Substitutions in an antibody against an IraD/Gp25-like protein

The target is an IraD/Gp25-like domain-containing protein from Gammaproteobacteria.

Target sequence: MMLRESGRKIGSEIQSIEQSIADILTTPLGSRLMRRDYGSILPNLIDQPMNDALRLIIFSAVYSSILRWETRITIQRIQFAEFKKGAIVLEFDASLSSTNQPLNLNVPLQMGAIV

Starting antibody Fv, numbered sequentially along each chain: VH: EVQLVESGGGLVQPGGSLRLSCAASGFTLDGFIINWVRQAPGKGLEWVGEIIHLKVMETTHYAESVKGRFTISRDDSKNSLYLQMNSLKTEDTAVYYCARINPYPDDEDDEEYRKDPWGQGTTVTVSS VL: DIVMTQTPLSLSVTPGQPASISCKSSQSLLDFRGKTLLNWVLQKPGQSPQRLIYEASNRDSGVPDRFSGSGSGTDFTLKISRVEAEDVGVYYCMQVWNRATFGQGTKLEIK

A model of the two together, with the target as the first chain:
């Protein structure tokens, strides 16, 4: 049995994880036909004016959805590197669950319509 | 019983530094908004800053009057918060409180978690 | 920052008489859940502050029914129907929409 993953670069895996996190966080719950519990409530929250209570709710939504759906990493820290209307950037300190190799991830989210 | 206890106040010269502690008992700090609030002699309550922490996510905010000089941090092993105060000025003289302030008390089933506990306060005096 | 403006700043009341304190915020305190994030807090002499009213009108446990809060949006009122000696202290309106900023305080004294 040939292992196709043995030739992948670490950079390609990081890009895949970053894209997965972005997809999880920007997919409204219930929007997928076969996986209605996939995604997060973040799309429903982000258009609201930011306050302390909403920030805590966003923290909960971000943590729980990533923990549930992106299992290739163990997260040590998440920071909002940028938080303004239509643009959010998350910075992650994490490690690969399989190897414990440290990762630093940067995940830009487009929550508003440029479209 | 839910409690917050401040300590570390004292007399310090202008330009000096002081670190205040806020020890929590009866609850863990994670998932709450914890505030530092001060009260100058004969004056009203003034918000100083906050820490919002949940699991691996944290943010802090500060009043403009202390931004860049004060830093809030936490130590989970001691279930405590700290207010590091640098470049102190005479107008920083106050009683300093830490407080857990819950914007949605009705979300809590446990009566101890519905409360907004305040510490007893610790006095900081900044004078030459 | 949300500015809270309180009137009056001082109130001297004969026991048994009503008292009323007004509070205005520089922006609406209505949040995305439809809650009005305005608290009333009392600091009795020599004590730490304690919450009396949350969400503009809800009394905390153990708070006498002579205290009532009202208002929405940016205008709020705390009323005490019959002031008692134990009610002395400084009353603050406090917004908890974003940060925990306070009005100037209203000192209530018994005449």

None of these antibodies has been made or tested; all structures and binding effects are computed.

Heavy Val56 nestles against target Tyr63 and Ile75 through Ile78, sharing a backbone hydrogen bond with Ile78, while heavy Glu58 grazes target Phe59 and Ile78. Do heavy Val56Phe and Glu58Asp weaken predicted binding?

Prediction: Yes, it is weaker. The variant cannot be placed reliably. A ring may be too bulky for valine's site, though either substitution could be responsible.

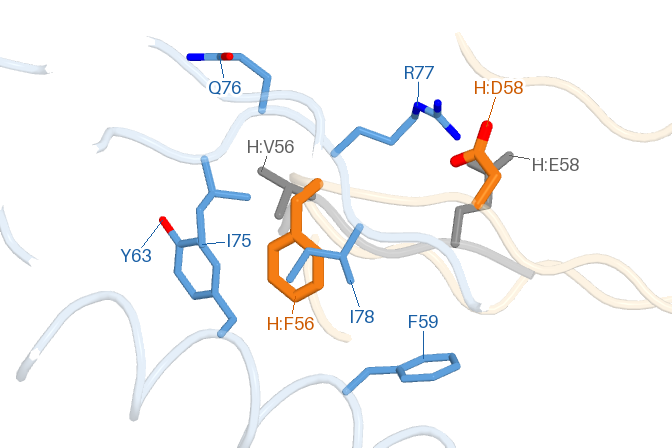
Heavy Val56Phe and Glu58Asp, old side chains gray and new orange, with target Phe59, Tyr63 and Ile75 through Ile78 in blue. Throughout, dashed lines are the polar contacts of just the one model drawn; the description keeps to bonds found in a majority of the models.

Heavy Ile52 touches target Asp52, Leu56 and Phe59, and heavy Met57 lies against target Phe59, Val62, Tyr63, Ile78 and Phe80. Do heavy Ile52Lys and Met57Leu sacrifice modelled binding strength?

Prediction: Yes, a great deal. The new contacts are uncertain, but this greasy patch probably accommodates a charge poorly, and leucine may lack methionine's reach.

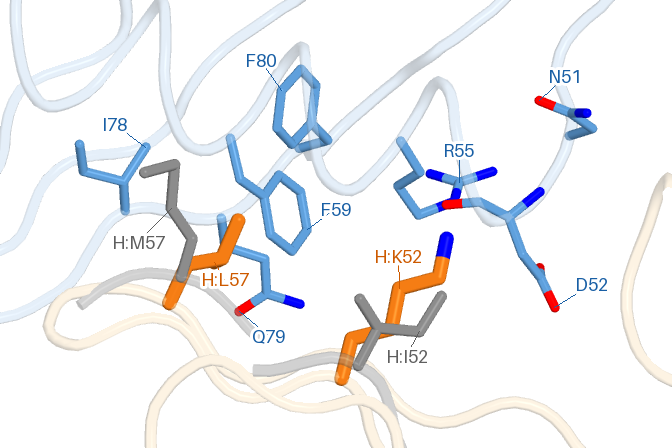
Heavy Ile52Lys and Met57Leu, overlaid on the earlier pose, with target Asp52, Phe59, Ile78 and Phe80.

Heavy Thr59 rests on target Phe59, and light Phe32 on target Gln48, Leu54 and Ile57. How does computed binding shift, if at all, with heavy Thr59Tyr and light Phe32Met?

Prediction: It shifts sharply downward. No dependable arrangement emerges. Adding a ring may crowd one site while removing a ring underfills the other.

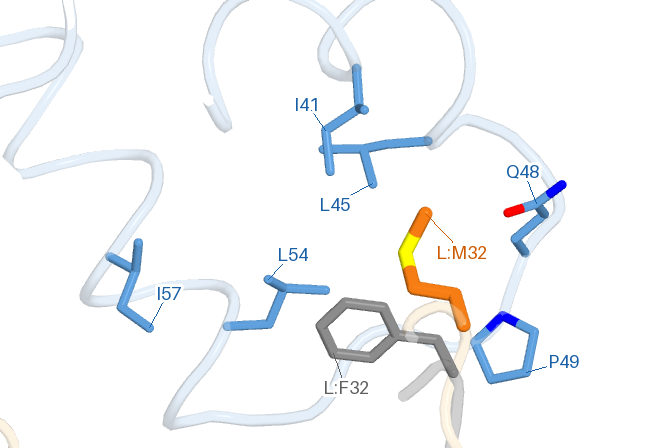
Light Phe32Met with target Leu45, Gln48, Leu54 and Ile57.

Heavy Glu50 sits near target Asp52, another negative charge, and light Phe32 covers target Gln48, Leu54 and Ile57. Would you expect heavy Glu50Leu and light Phe32Leu to loosen the antibody's hold?

Prediction: Yes, it loosens. The geometry is unresolved; losing the aromatic ring may outweigh any relief from charge repulsion.

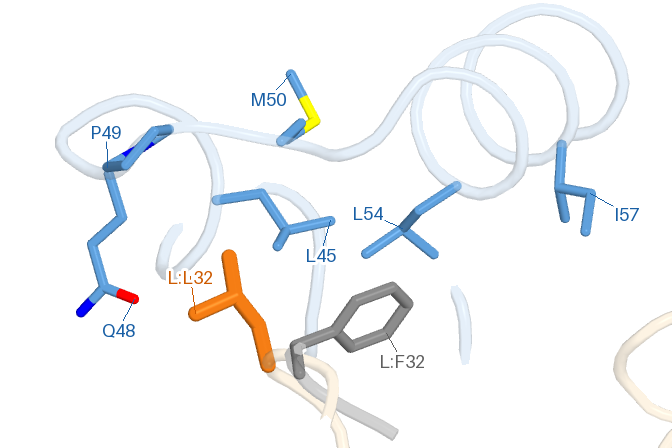
Light Phe32Leu with target Gln48, Pro49, Leu54 and Ile57.

Heavy Gly31 brushes target Leu56, and heavy Glu50 neighbors target Asp52. Are heavy Gly31Pro and Glu50Asp predicted to help, hurt or be neutral?

Prediction: They hurt badly, leaving no trustworthy model of the complex. Proline may distort the first heavy-chain loop, while aspartate retains the negative charge. The starting antibody remains the best design so far.

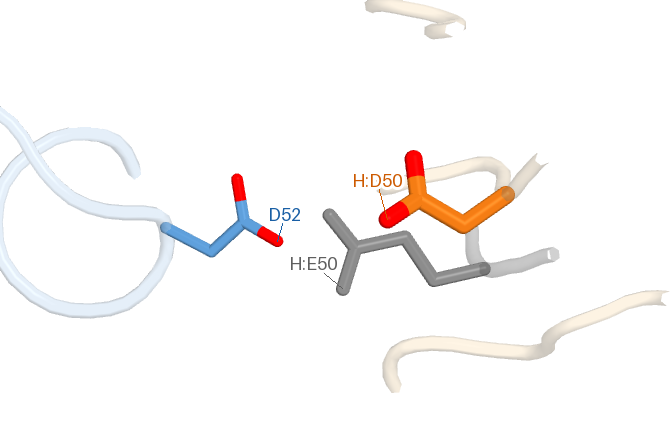
Heavy Glu50Asp with target Asp52.

Heavy His53 skims target Leu56, light Leu37 skims target Asn51, and light Arg33 has no consistent target partner. Do heavy His53Tyr, light Arg33Val and light Leu37Arg make a weaker predicted binder?

Prediction: No, a stronger one, and all three carry forward. Heavy Tyr53 still only skims target Leu56, and neither new light residue steadily engages the target. Elsewhere, heavy Pro103 meets target Leu56 and heavy Tyr104 meets target Ile57, although light Arg99 nears the like-charged target Arg55. The gain may come indirectly, through better seating of the third heavy-chain loop.

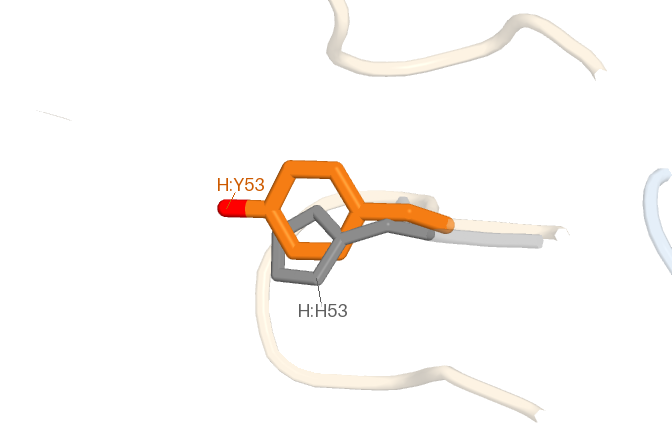
Heavy His53Tyr, with no target residue near enough to draw.

Heavy Leu54 leans on target Phe59 and Ser60, and heavy Lys55 on target Tyr63. Do heavy Leu54Gly and Lys55Arg sacrifice computed binding strength?

Prediction: Yes, it falls far below the best design so far. How the variant sits is unclear. Glycine removes a packing side chain and may make the second heavy-chain loop too flexible, but arginine's part cannot be separated.

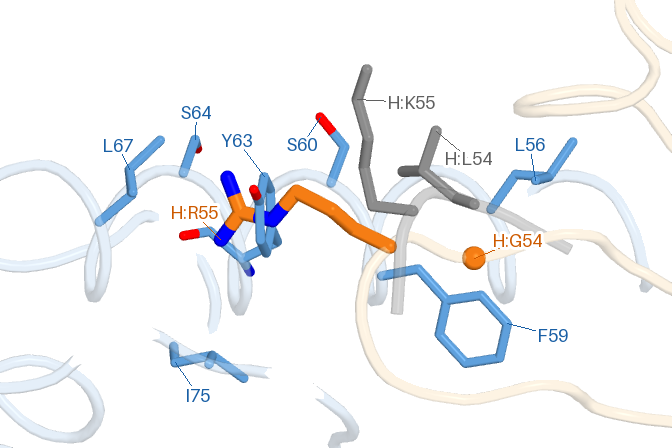
Heavy Leu54Gly and Lys55Arg, overlaid on the earlier pose, with target Phe59, Ser60 and Tyr63.

Heavy Tyr53 makes glancing contact with target Leu56, while heavy Ile101 has no steady hold on the target. How does modelled binding shift, if at all, with heavy Tyr53His and Ile101Val?

Prediction: It shifts upward, and both substitutions are kept. The restored histidine grazes target Leu56, and valine gains no lasting contact. Heavy Tyr104 now hydrogen-bonds to the backbone of target Ala53, and light Arg99 is no longer close to target Arg55. Small loop adjustments may explain the gain.

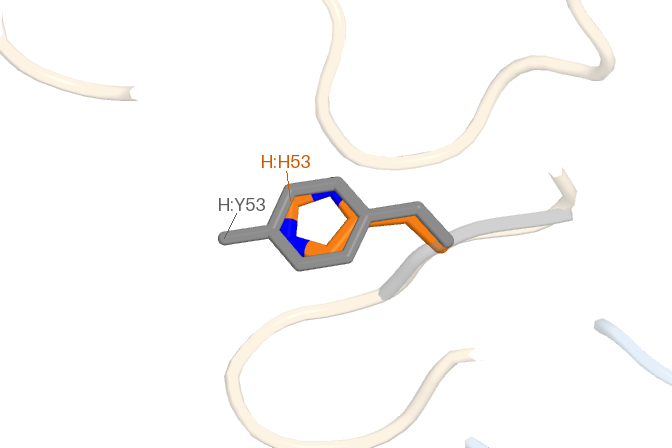
Heavy Tyr53His, with no target residue within drawing range.

Heavy Leu54 contacts target Phe59 and Ser60, and the backbone of light Arg99 hydrogen-bonds to target Asp52. Would you expect heavy Leu54Pro and light Arg99Gly to loosen the hold?

Prediction: Yes, greatly. Glycine keeps the backbone bond, proline touches target Leu56 and Phe59, and heavy Tyr104 gains target Leu56. However, heavy Lys55, Val56 and Met57 lose target Tyr63, Arg77 and Val62, respectively, suggesting that proline bends their loop out of its fit.

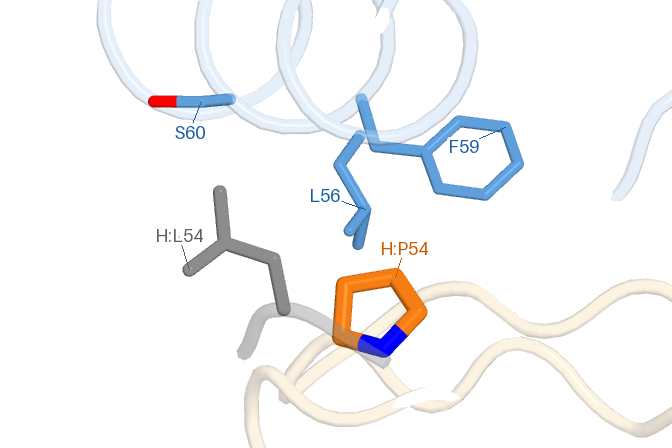
Heavy Leu54Pro with target Leu56, Phe59 and Ser60.

Heavy Glu58 just reaches target Phe59 and Ile78. Light Trp97 spans target Pro49, Met50 and Asn51, its backbone hydrogen-bonding to target Asn51 and Asp52. Are heavy Glu58Met and light Trp97Ile expected to help, hurt or be neutral?

Prediction: They hurt. Methionine stays peripheral, and isoleucine retains only the packing against target Asn51 and the bond to Asp52. Light Asn98 also loses its bond to the backbone of target Asp52. Tryptophan's broad ring probably covers this target loop better.

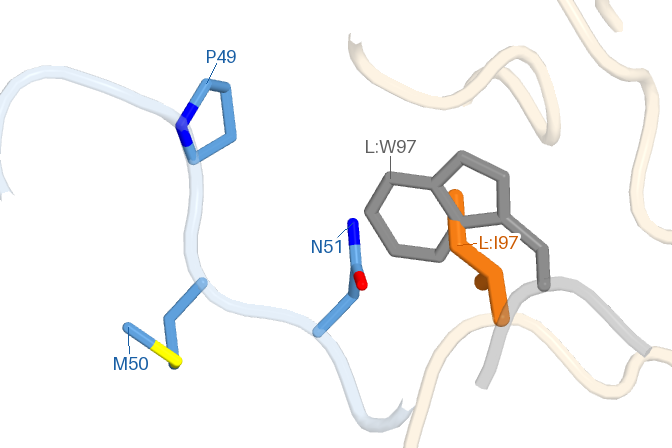
Light Trp97Ile with target Pro49, Met50 and Asn51.

Heavy His53 brushes target Leu56, and heavy Glu58 brushes target Phe59 and Ile78. Light Asn98 touches target Asn51 and hydrogen-bonds to target Arg55 and the Asp52 backbone. Do heavy His53Tyr, heavy Glu58Leu and light Asn98Met weaken predicted binding?

Prediction: Yes, it is much weaker. The new contacts cannot be assigned with confidence. Methionine cannot replace asparagine's side-chain hydrogen bonds, a plausible cause that this step does not isolate.

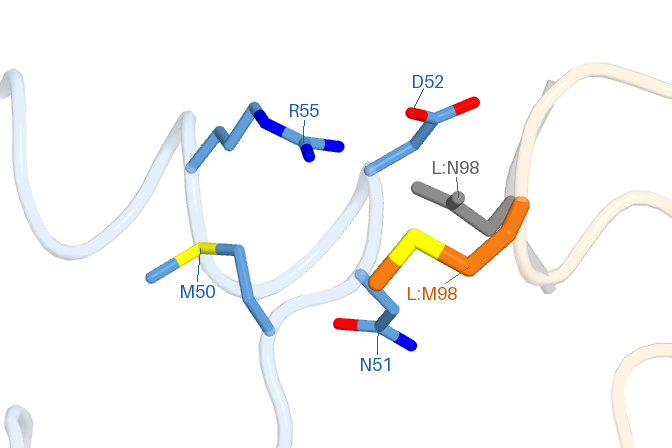
Light Asn98Met, overlaid on the earlier pose, with target Asn51, Asp52 and Arg55.

Heavy Val56 fits against target Tyr63 and the Ile75 to Ile78 strand, while heavy Glu58 skims target Phe59 and Ile78. Do heavy Val56Thr and Glu58Ile sacrifice modelled strength?

Prediction: Yes, strength is lost. Threonine keeps the backbone bond to target Ile78 but stops packing against it, and isoleucine adds only a faint touch on target Gln79. Threonine resembles valine in shape, so its polar hydroxyl may be the difficulty.

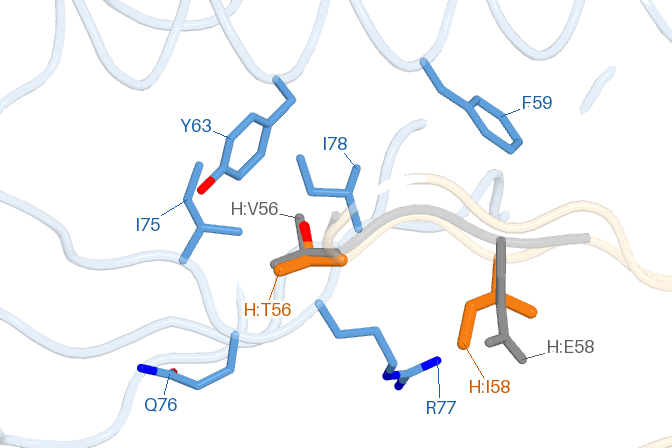
Heavy Val56Thr and Glu58Ile with target Phe59, Tyr63 and Ile75 through Ile78.

Heavy Ile52 meets target Asp52, Arg55, Leu56 and Phe59; light Phe32 meets target Gln48, Leu54 and Ile57; and light Arg99 bonds through its backbone to target Asp52. How does computed binding shift, if at all, with heavy Ile52Thr, light Phe32Val and light Arg99Glu?

Prediction: It shifts far downward. Threonine loses target Asp52 and Arg55, valine loses target Ile57, and glutamate loses the backbone bond. Light Asn98 also gives up its packing and hydrogen bonds. A new salt bridge from heavy Glu50 to target Arg55 and a hydrogen bond from light Asp31 to target Asn51 apparently cannot compensate.

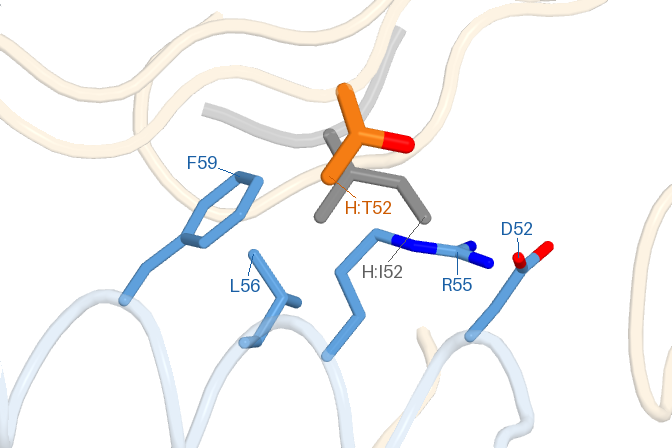
Heavy Ile52Thr with target Asp52, Arg55, Leu56 and Phe59.

Heavy Leu54 lies on target Phe59 and Ser60. Heavy Tyr104 touches target Ala53 and Ile57 and hydrogen-bonds to the Ala53 backbone. Would you expect heavy Leu54His and Tyr104Phe to loosen the hold?

Prediction: No, it tightens, and both carry forward. Histidine preserves leucine's contacts. Phenylalanine loses the hydrogen bond but keeps the packing and adds target Leu56, while light Phe32 gains target Leu45. Broader nonpolar contact may outweigh the lost bond, though neither substitution can be credited alone.

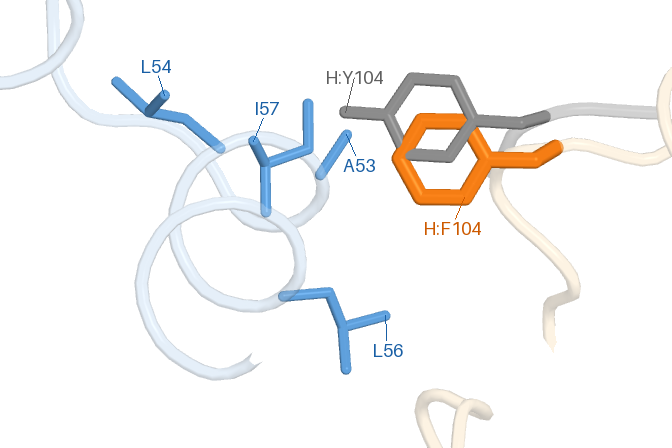
Heavy Tyr104Phe with target Ala53, Leu54, Leu56 and Ile57.

The overall best design carries heavy Leu54His, Ile101Val and Tyr104Phe with light Arg33Val and Leu37Arg. It is predicted to bind far better than the start, with moderate confidence in its modelled interface.

Final sequence: VH: EVQLVESGGGLVQPGGSLRLSCAASGFTLDGFIINWVRQAPGKGLEWVGEIIHHKVMETTHYAESVKGRFTISRDDSKNSLYLQMNSLKTEDTAVYYCARVNPFPDDEDDEEYRKDPWGQGTTVTVSS VL: DIVMTQTPLSLSVTPGQPASISCKSSQSLLDFVGKTRLNWVLQKPGQSPQRLIYEASNRDSGVPDRFSGSGSGTDFTLKISRVEAEDVGVYYCMQVWNRATFGQGTKLEIK

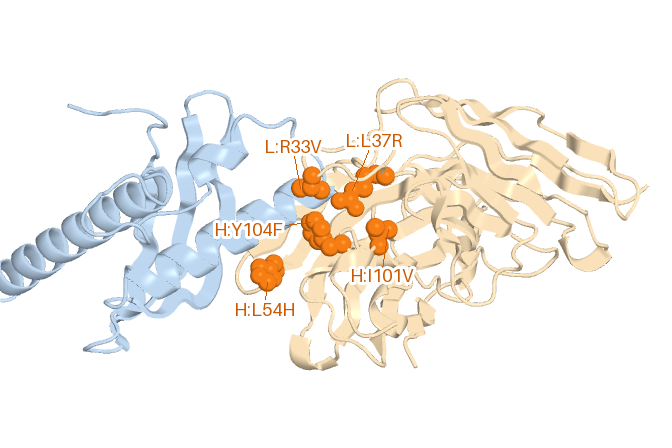
The final complex, target pale blue and antibody pale orange, with side chains that differ from the start as orange spheres.

What does this target want from a binder? The predictions favor close, largely nonpolar packing along the target helix from Asp52 to Tyr63 and the neighboring strand. On the heavy chain, that means branched hydrophobic residues at 52 and 56, a long methionine at 57, histidine or leucine at 54, and an aromatic ring at 104, with the backbone of 56 bonded to target Ile78. On the light chain, they favor aromatic Phe32 and Trp97 and hydrogen-bonding Asn98 around the target's Gln48 to Asn51 loop and adjoining helix. Positions with little direct contact are also worth varying.

The predictions discourage glycine or proline at heavy 54, polar or charged residues at heavy 52, bulkier or more polar residues at heavy 56, and loss of either light-chain ring. No step replacing heavy Glu50 or Glu58 improves predicted binding, despite the like charge near Glu50. Because every step combines substitutions, these preferences for single positions remain inferences.